# Designing a nanobody against a DUF4829 protein

This site asks a binder to cover greasy aromatic rings while also satisfying the acids, amides and backbone groups around them. The target is a DUF4829 domain-containing protein from Clostridiaceae. All structures and binding effects here are computed estimates, and none has been tested experimentally.

Target sequence: MFTGCTLTGLWYDGEISRKQADEWAEQYEAKEALVLLSNFDVDASGGDGSLNPNSTYTDWNWILVRNSDSEAWTLKTWGY

Starting nanobody: EVQLVESGGGLVQAGGSLRLSCVASGIKKKLLFAAWYRQPPGNERDWVATINGDRTYYADSVKGRFTVSRDNAKNTLYLQMNSLEPEDTATYYCWDNFYRIWGQGTLVTVSS

A model of the two together, with the target as the first chain:
């Protein structure tokens, strides 16, 4: 859980997504995958205790897939 | 059935090195997103290192000393541990994000 976290960036990285999205699509047997990256700061509490206190997480992954251009993206996994 | 089997643990003196292996069997997919955790005696399981595609991530306590890597041809995840300290004593587990499974663990004991 991300209580006590402040999102400082969320983006699509074309190089990482181009290289990795096809592998993720194959892994999940989907037509298309999307990799988003994020940065966030954690306060002194460490969120709910599952994250390192007073730290910054960078390049935290969010993996989404879909099976057609008309379907919504489904979040499959996240983290590092 | 998919299984992860760790090996390479043992007793080593402080300052020494070990390389752990995690061999996946029964898989039809790659070890694309996988990690090492460790559980010191009497403590919680702590995150150590992750490999996700080409990118690697490390806990602050092991940065510069440990290196995670993967050999997809062998379906094997590695953890190279250098400059070991007594605080690194733990059972080390591998974990795969896609299959969401743990290995059985391999014990590393670092003596002073």
């Amino acid at each position: 859980m991300f209580t006590g976290c402040t999102l400082t960036g969320l983006w699509y990285d074309g190089e990482i997504s181009r290289k990795q999205a096809d592998e993720w699509a194959e892994q999940y047997e989907a037509k298309e995958a999307l990799v988003l990256l994020s940065n966030f700061d954690v306060d002194a509490s460490g969120g709910d205790g599952s994250l390192n206190p007073n730290s910054t997480y960078t390049d935290w992954n969010w993996i989404l897939v879909r099976n057609s251009d008309s379907e919504a993206w489904t979040l499959k996994t996240w983290g590092y | 059935e998919v299984q992860l089997v760790e090996s390479g643990g043992g007793l080593v003196q402080a300052g020494g090195s070990l390389r752990l292996s995690c061999v996946a069997s029964g898989i039809k997919k790659k070890l694309l997103f996988a990690a090492w955790y460790r559980q010191p005696p009497g403590n919680e399981r702590d995150w150590v290192a992750t490999i996700n595609g080409d990118r690697t991530y490390y806990a602050d306590s092991v940065k510069g000393r440990f290196t995670v890597s993967r050999d997809n041809a062998k379906n094997t995840l590695y953890l190279q541990m250098n400059s070991l300290e007594p605080e690194d004593t733990a059972t080390y587990y591998c974990w795969d994000n896609f299959y969401r499974i743990w290995g059985q663990g391999t014990l590393v004991t670092v003596s002073s």

Numbering is sequential along each chain, without an antibody scheme. Edited residues belong to the binder, and the residues they touch belong to the target.

## Asn97→Ile

Asn97, in CDR3, rests against the target's Thr77 and hydrogen-bonds to it. How should the Ile variant rank against the starting design?

Above it in predicted binding, so it becomes the running best. The pose shifts, and Ile97 lies against Trp24, Thr77, Trp78 and Gly79, bonding to Thr77 through its backbone. A hydrocarbon side chain probably suits this aromatic patch better than an amide.

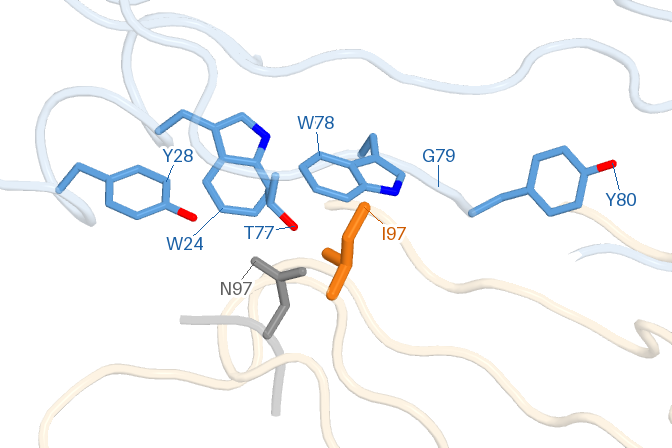
Asn97→Ile near target Trp24, Thr77 and Trp78, with the old side chain gray, the new one orange and the target blue. These views use one predicted model apiece and draw its polar contacts as dashes; some don't hold up in repeat predictions, and the text doesn't count them.

## Lys29→Arg and Leu32→Ile

In CDR1, Lys29 touches the target's Gln27 and forms a salt bridge with Glu29, while Leu32 leans on helix residues Glu23, Trp24 and Gln27. How is binding affected?

Negatively, the prediction says, and no reliable pose emerges. Charge and greasiness are preserved, so shape may matter, but either edit could be responsible.

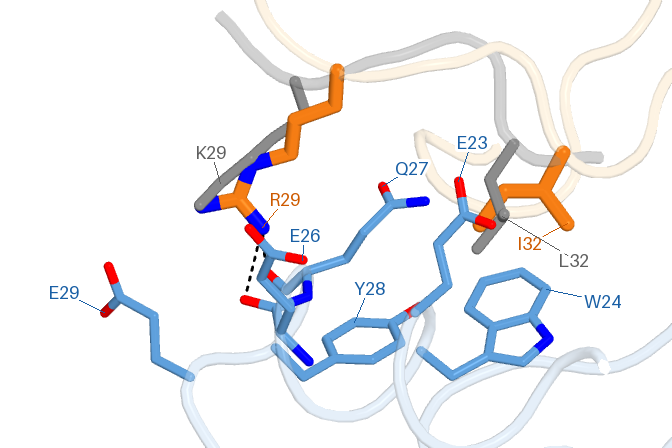
Lys29→Arg and Leu32→Ile near target Glu23, Trp24, Gln27 and Glu29.

## Phe98→Asn

Phe98, in CDR3, sits against the target's Trp24, Gln27 and Tyr28. Is the Asn variant predicted to be the better binder?

No, it is predicted to be far worse, and cannot be placed with confidence. A small amide is probably a poor substitute for a ring among these aromatics.

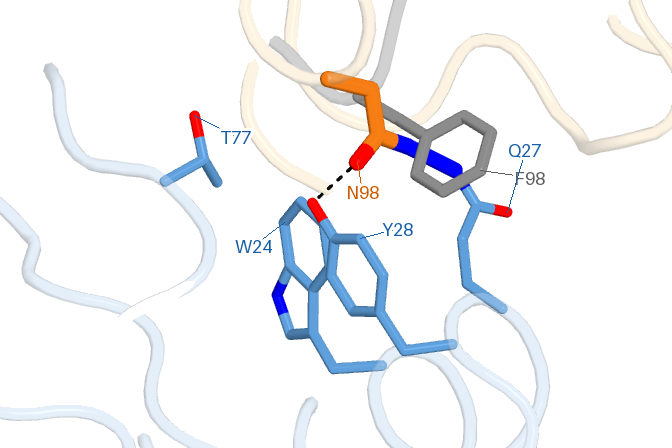
Phe98→Asn near target Trp24, Gln27 and Tyr28.

## Phe33→Trp

Phe33, in CDR1, touches the target's Trp24, Asn61 and Tyr80. What is the net effect of enlarging its ring?

A net loss in predicted binding. Trp33 adds contacts with Ile63 and Gly79 and a hydrogen bond to Tyr80's backbone, but binder residues Leu32, Arg45 and Arg100 each lose an interaction. The bulk may unsettle the surrounding fit.

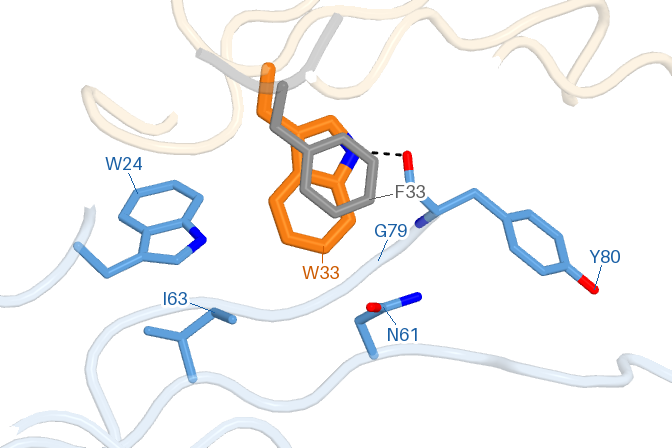
Phe33→Trp near target Trp24, Asn61, Ile63 and Tyr80.

## Phe33→Gln and Arg55→Lys

Phe33 meets the target's Trp24, Asn61 and Tyr80, and Arg55, in CDR2, touches Ile16. Would this swap improve our hit?

Yes, a large predicted improvement, and both edits are kept. Gln33 lies against Trp24 and Tyr80 and bonds to Tyr80's backbone, while Lys55 makes no lasting contact. The binder's Asp46 and Thr50 gain hydrogen bonds to target Asn52 and Tyr80's backbone, respectively. Glutamine may supply a polar partner without tryptophan's bulk, though neither edit can be credited alone.

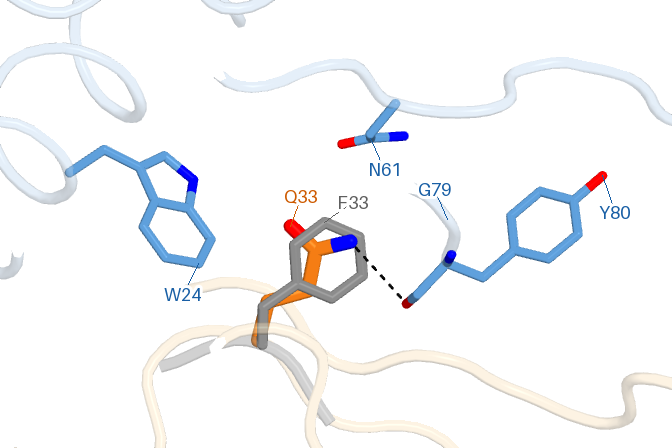
Phe33→Gln near target Trp24, Asn61 and Tyr80.

## Gln33→Asn

Gln33 touches the target's Trp24 and Tyr80 and bonds to the latter's backbone. Where should a shorter amide rank against the running best?

Far below it in predicted binding, with no dependable pose. One carbon shorter, asparagine probably cannot fill the space or reach that backbone.

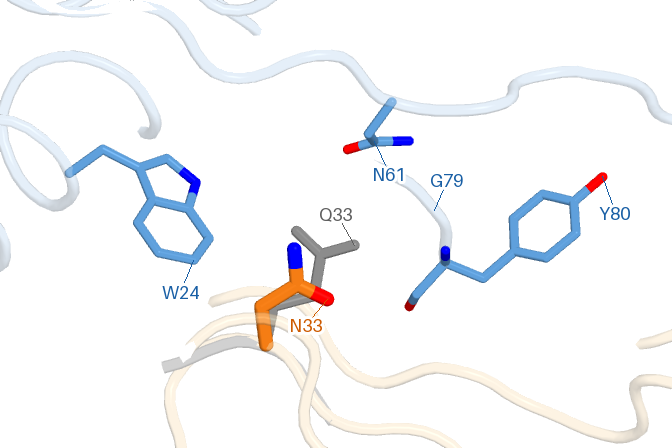
Gln33→Asn, laid onto the earlier design's pose, near target Trp24 and Tyr80.

## Thr50→Phe

Thr50, in CDR2, hydrogen-bonds to the backbone of the target's Tyr80. What does a ring here do to binding?

It lowers predicted binding. Phe50 presses against Tyr80 but cannot make the hydrogen bond, and the added contact apparently fails to compensate.

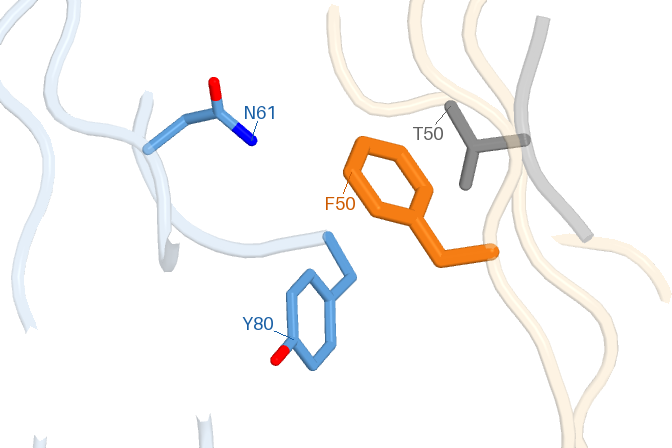
Thr50→Phe near target Asn61 and Tyr80.

## Gly53→Gln

Gly53, in CDR2, only grazes the target's Glu23. Is the Gln variant predicted to bind better?

No, it is predicted to be comparable, and the running best stays. Gln53 touches Gln20 and Glu23 and hydrogen-bonds to Glu23. These gains may only offset the cost of stripping water from a flexible side chain and ordering it.

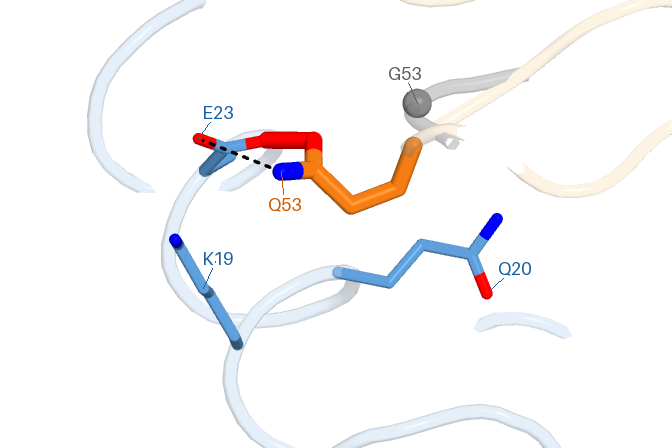
Gly53→Gln near target Lys19, Gln20 and Glu23.

## Leu32→Pro and Ile97→Val

Leu32 covers the target's Glu23, Trp24 and Gln27, and Ile97 spans Trp24 and Thr77 through Tyr80. What is the net effect of altering both?

A large net loss in predicted binding, without a trustworthy pose. Proline may distort CDR1, and valine offers less greasy surface, but their shares are unknown.

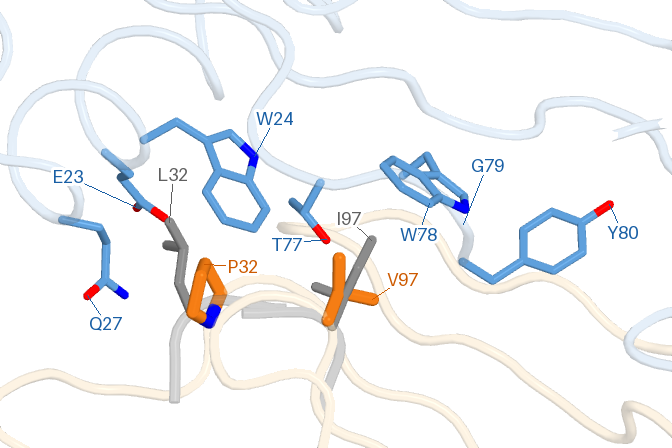
Ile97→Val and Leu32→Pro near target Trp24, Gln27, Trp78 and Tyr80.

## Lys29→Arg and Leu32→Ala

Lys29 pairs with the target's Glu29, and Leu32 rests on Glu23, Trp24 and Gln27. Would this variant improve on the running best?

No, it is a major predicted setback, and its placement is uncertain. Alanine probably leaves the helix poorly covered, although arginine may contribute.

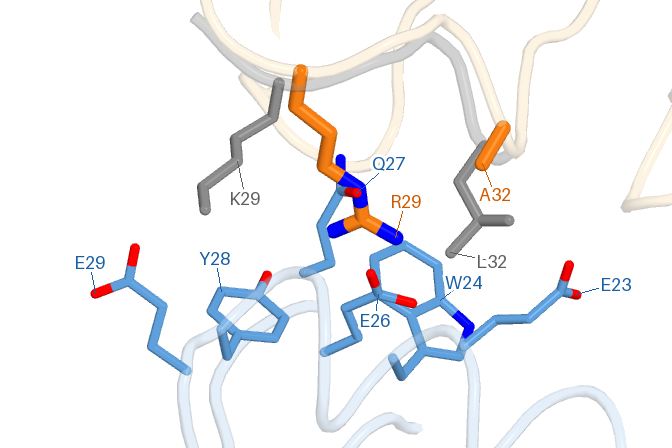
Lys29→Arg and Leu32→Ala, laid onto the earlier design's pose, near target Trp24, Gln27 and Glu29.

## Tyr57→Gln and Arg100→Met

Tyr57, in CDR2, brushes the target's Ile16 and Gln20. Arg100, in CDR3, lies on Trp78 and bonds to its backbone and to Thr77. How should this variant rank?

Far below the running best in predicted binding, with no convincing pose. Methionine lacks arginine's hydrogen-bond donors, a plausible cause, but losing the tyrosine could also matter.

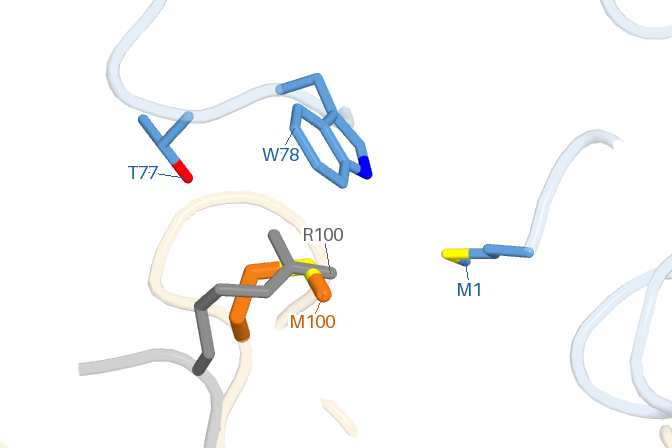
Arg100→Met near target Met1, Thr77 and Trp78.

## Ala34→Ser and Asn52→Gln

Ala34, in CDR1, has no consistent target contact. The binder's Asn52, in CDR2, touches and hydrogen-bonds to Gln20. How is binding affected?

Positively, by prediction, and both edits join the running best. Gln52 bonds to both Gln20 and Glu23, and the binder's Gln33 gains a bond to target Asn61. The longer amide plausibly bridges a helical turn. Ser34 still has no steady contact, but could help indirectly.

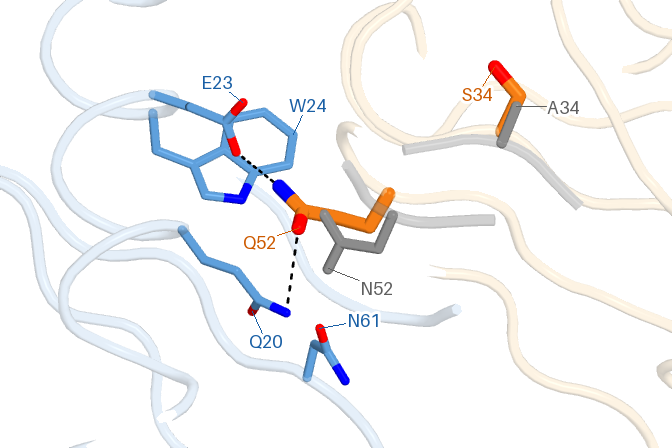
Asn52→Gln and Ala34→Ser near target Gln20, Glu23, Trp24 and Asn61.

## Ala35→Met

Ala35, in CDR1, sits at the edge of contact with the target's Tyr80. Is the Met variant predicted to be the better binder?

No, it is predicted to be much worse. Met35 reaches Tyr80, and the binder's Gln52 trades its bond with Glu23 for one with Asn61. Crowding is possible, though the contacts do not explain so large a drop.

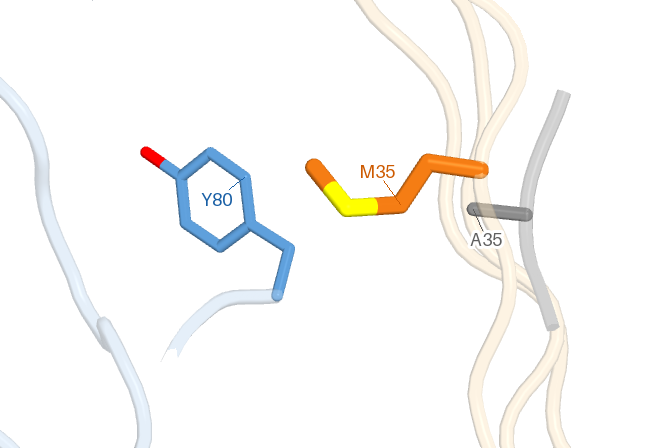
Ala35→Met near target Tyr80.

## Ala35→Tyr and Arg100→Trp

Ala35 skims the target's Tyr80, while Arg100 engages Thr77 and Trp78. What is the net effect of putting rings at both?

A large net loss in predicted binding. Trp100 retains arginine's contacts and adds Met1. Tyr35 meets Tyr80, but the binder's Gln33 loses its hold on that residue. As with methionine, bulk at 35 may intrude, though tryptophan could share the blame.

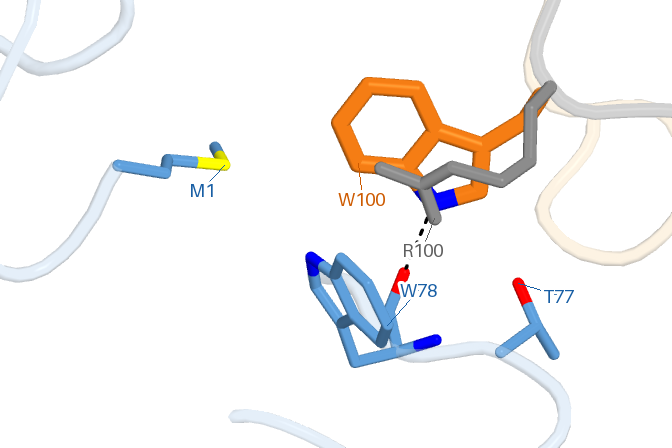
Arg100→Trp near target Met1, Thr77 and Trp78.

## Leu32→Ile and Ile97→Leu

Leu32 contacts the target's Glu23, Trp24 and Gln27, while Ile97 covers Trp24 and Thr77 through Tyr80. Would exchanging these isomers improve our hit?

No, it is predicted to be a lateral change, and is not kept. Both positions retain their partners, suggesting that either isomer fits. This casts suspicion on Arg29 in the earlier pairing with Ile32, although the background differs.

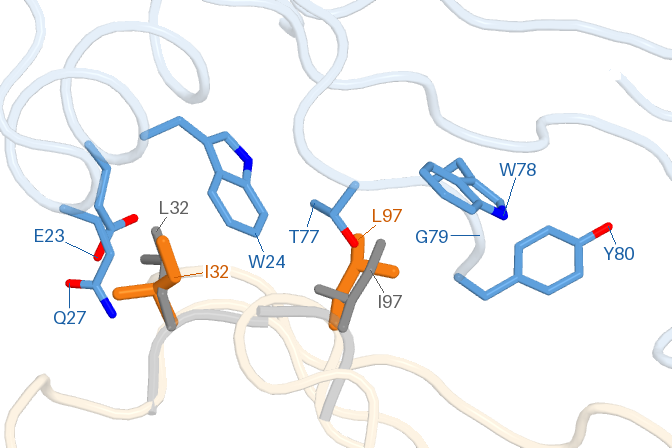
Ile97→Leu and Leu32→Ile near target Trp24, Gln27, Trp78 and Tyr80.

## Leu32→Lys and Phe98→Thr

Leu32 and Phe98 both touch the target's Trp24 and Gln27, with Leu32 also meeting Glu23 and Phe98 meeting Tyr28. How should this variant rank?

Far below the running best in predicted binding, and its pose is unresolved. Both edits put polar groups against Trp24, probably weakening hydrophobic packing. Losing Phe98 might suffice, judging by the asparagine design.

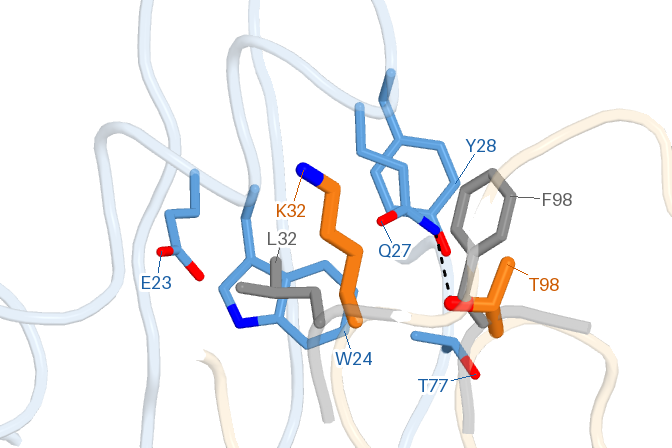
Phe98→Thr and Leu32→Lys near target Glu23, Trp24, Gln27 and Tyr28.

## Lys29→Leu and Leu32→Gln

Lys29 touches the target's Gln27 and salt-bridges Glu29, and Leu32 lies on Glu23, Trp24 and Gln27. What happens to binding?

It is predicted to fall sharply, leaving no credible pose. The pair removes a complementary charge and makes a greasy contact polar, and either could be costly.

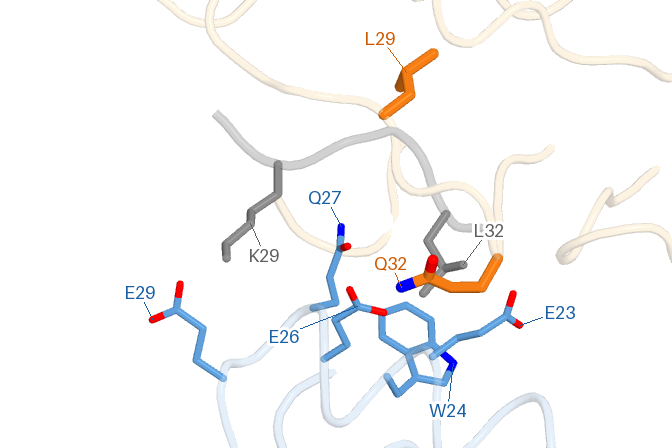
Leu32→Gln and Lys29→Leu, laid onto the earlier design's pose, near target Trp24, Gln27 and Glu29.

## What does this target want from a binder?

The best design overall carries Phe33→Gln, Ala34→Ser, Asn52→Gln, Arg55→Lys and Asn97→Ile. It is predicted to bind far better than the start, with a confidently modelled interface.

Final nanobody: EVQLVESGGGLVQAGGSLRLSCVASGIKKKLLQSAWYRQPPGNERDWVATIQGDKTYYADSVKGRFTVSRDNAKNTLYLQMNSLEPEDTATYYCWDIFYRIWGQGTLVTVSS

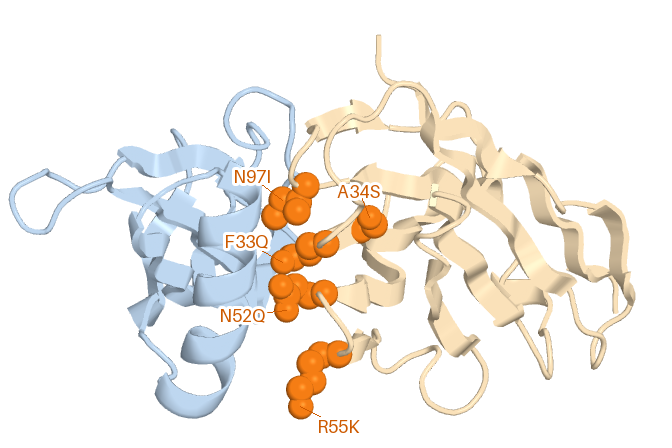
The final complex, with the target pale blue, the binder pale orange and side chains that differ from the start as orange spheres.

The predictions favor hydrophobic cover around the target's Trp24: leucine or isoleucine at binder positions 32 and 97, and phenylalanine at 98. Alongside, they favor polar groups with suitable reach. Binder Gln33 and Thr50 bond to target Tyr80's backbone, and Gln52 bridges Gln20 and Glu23. The binder's Lys29 pairs with target Glu29, and Arg100 engages Thr77 and Trp78, though neither is edited alone.

The predictions argue against tryptophan or asparagine at 33, bulk at 35, phenylalanine at 50 and small polar residues at 98. They also disfavor, less cleanly, small or polar residues at 32. Extra contacts alone are a poor guide to predicted binding, especially when they displace existing hydrogen bonds.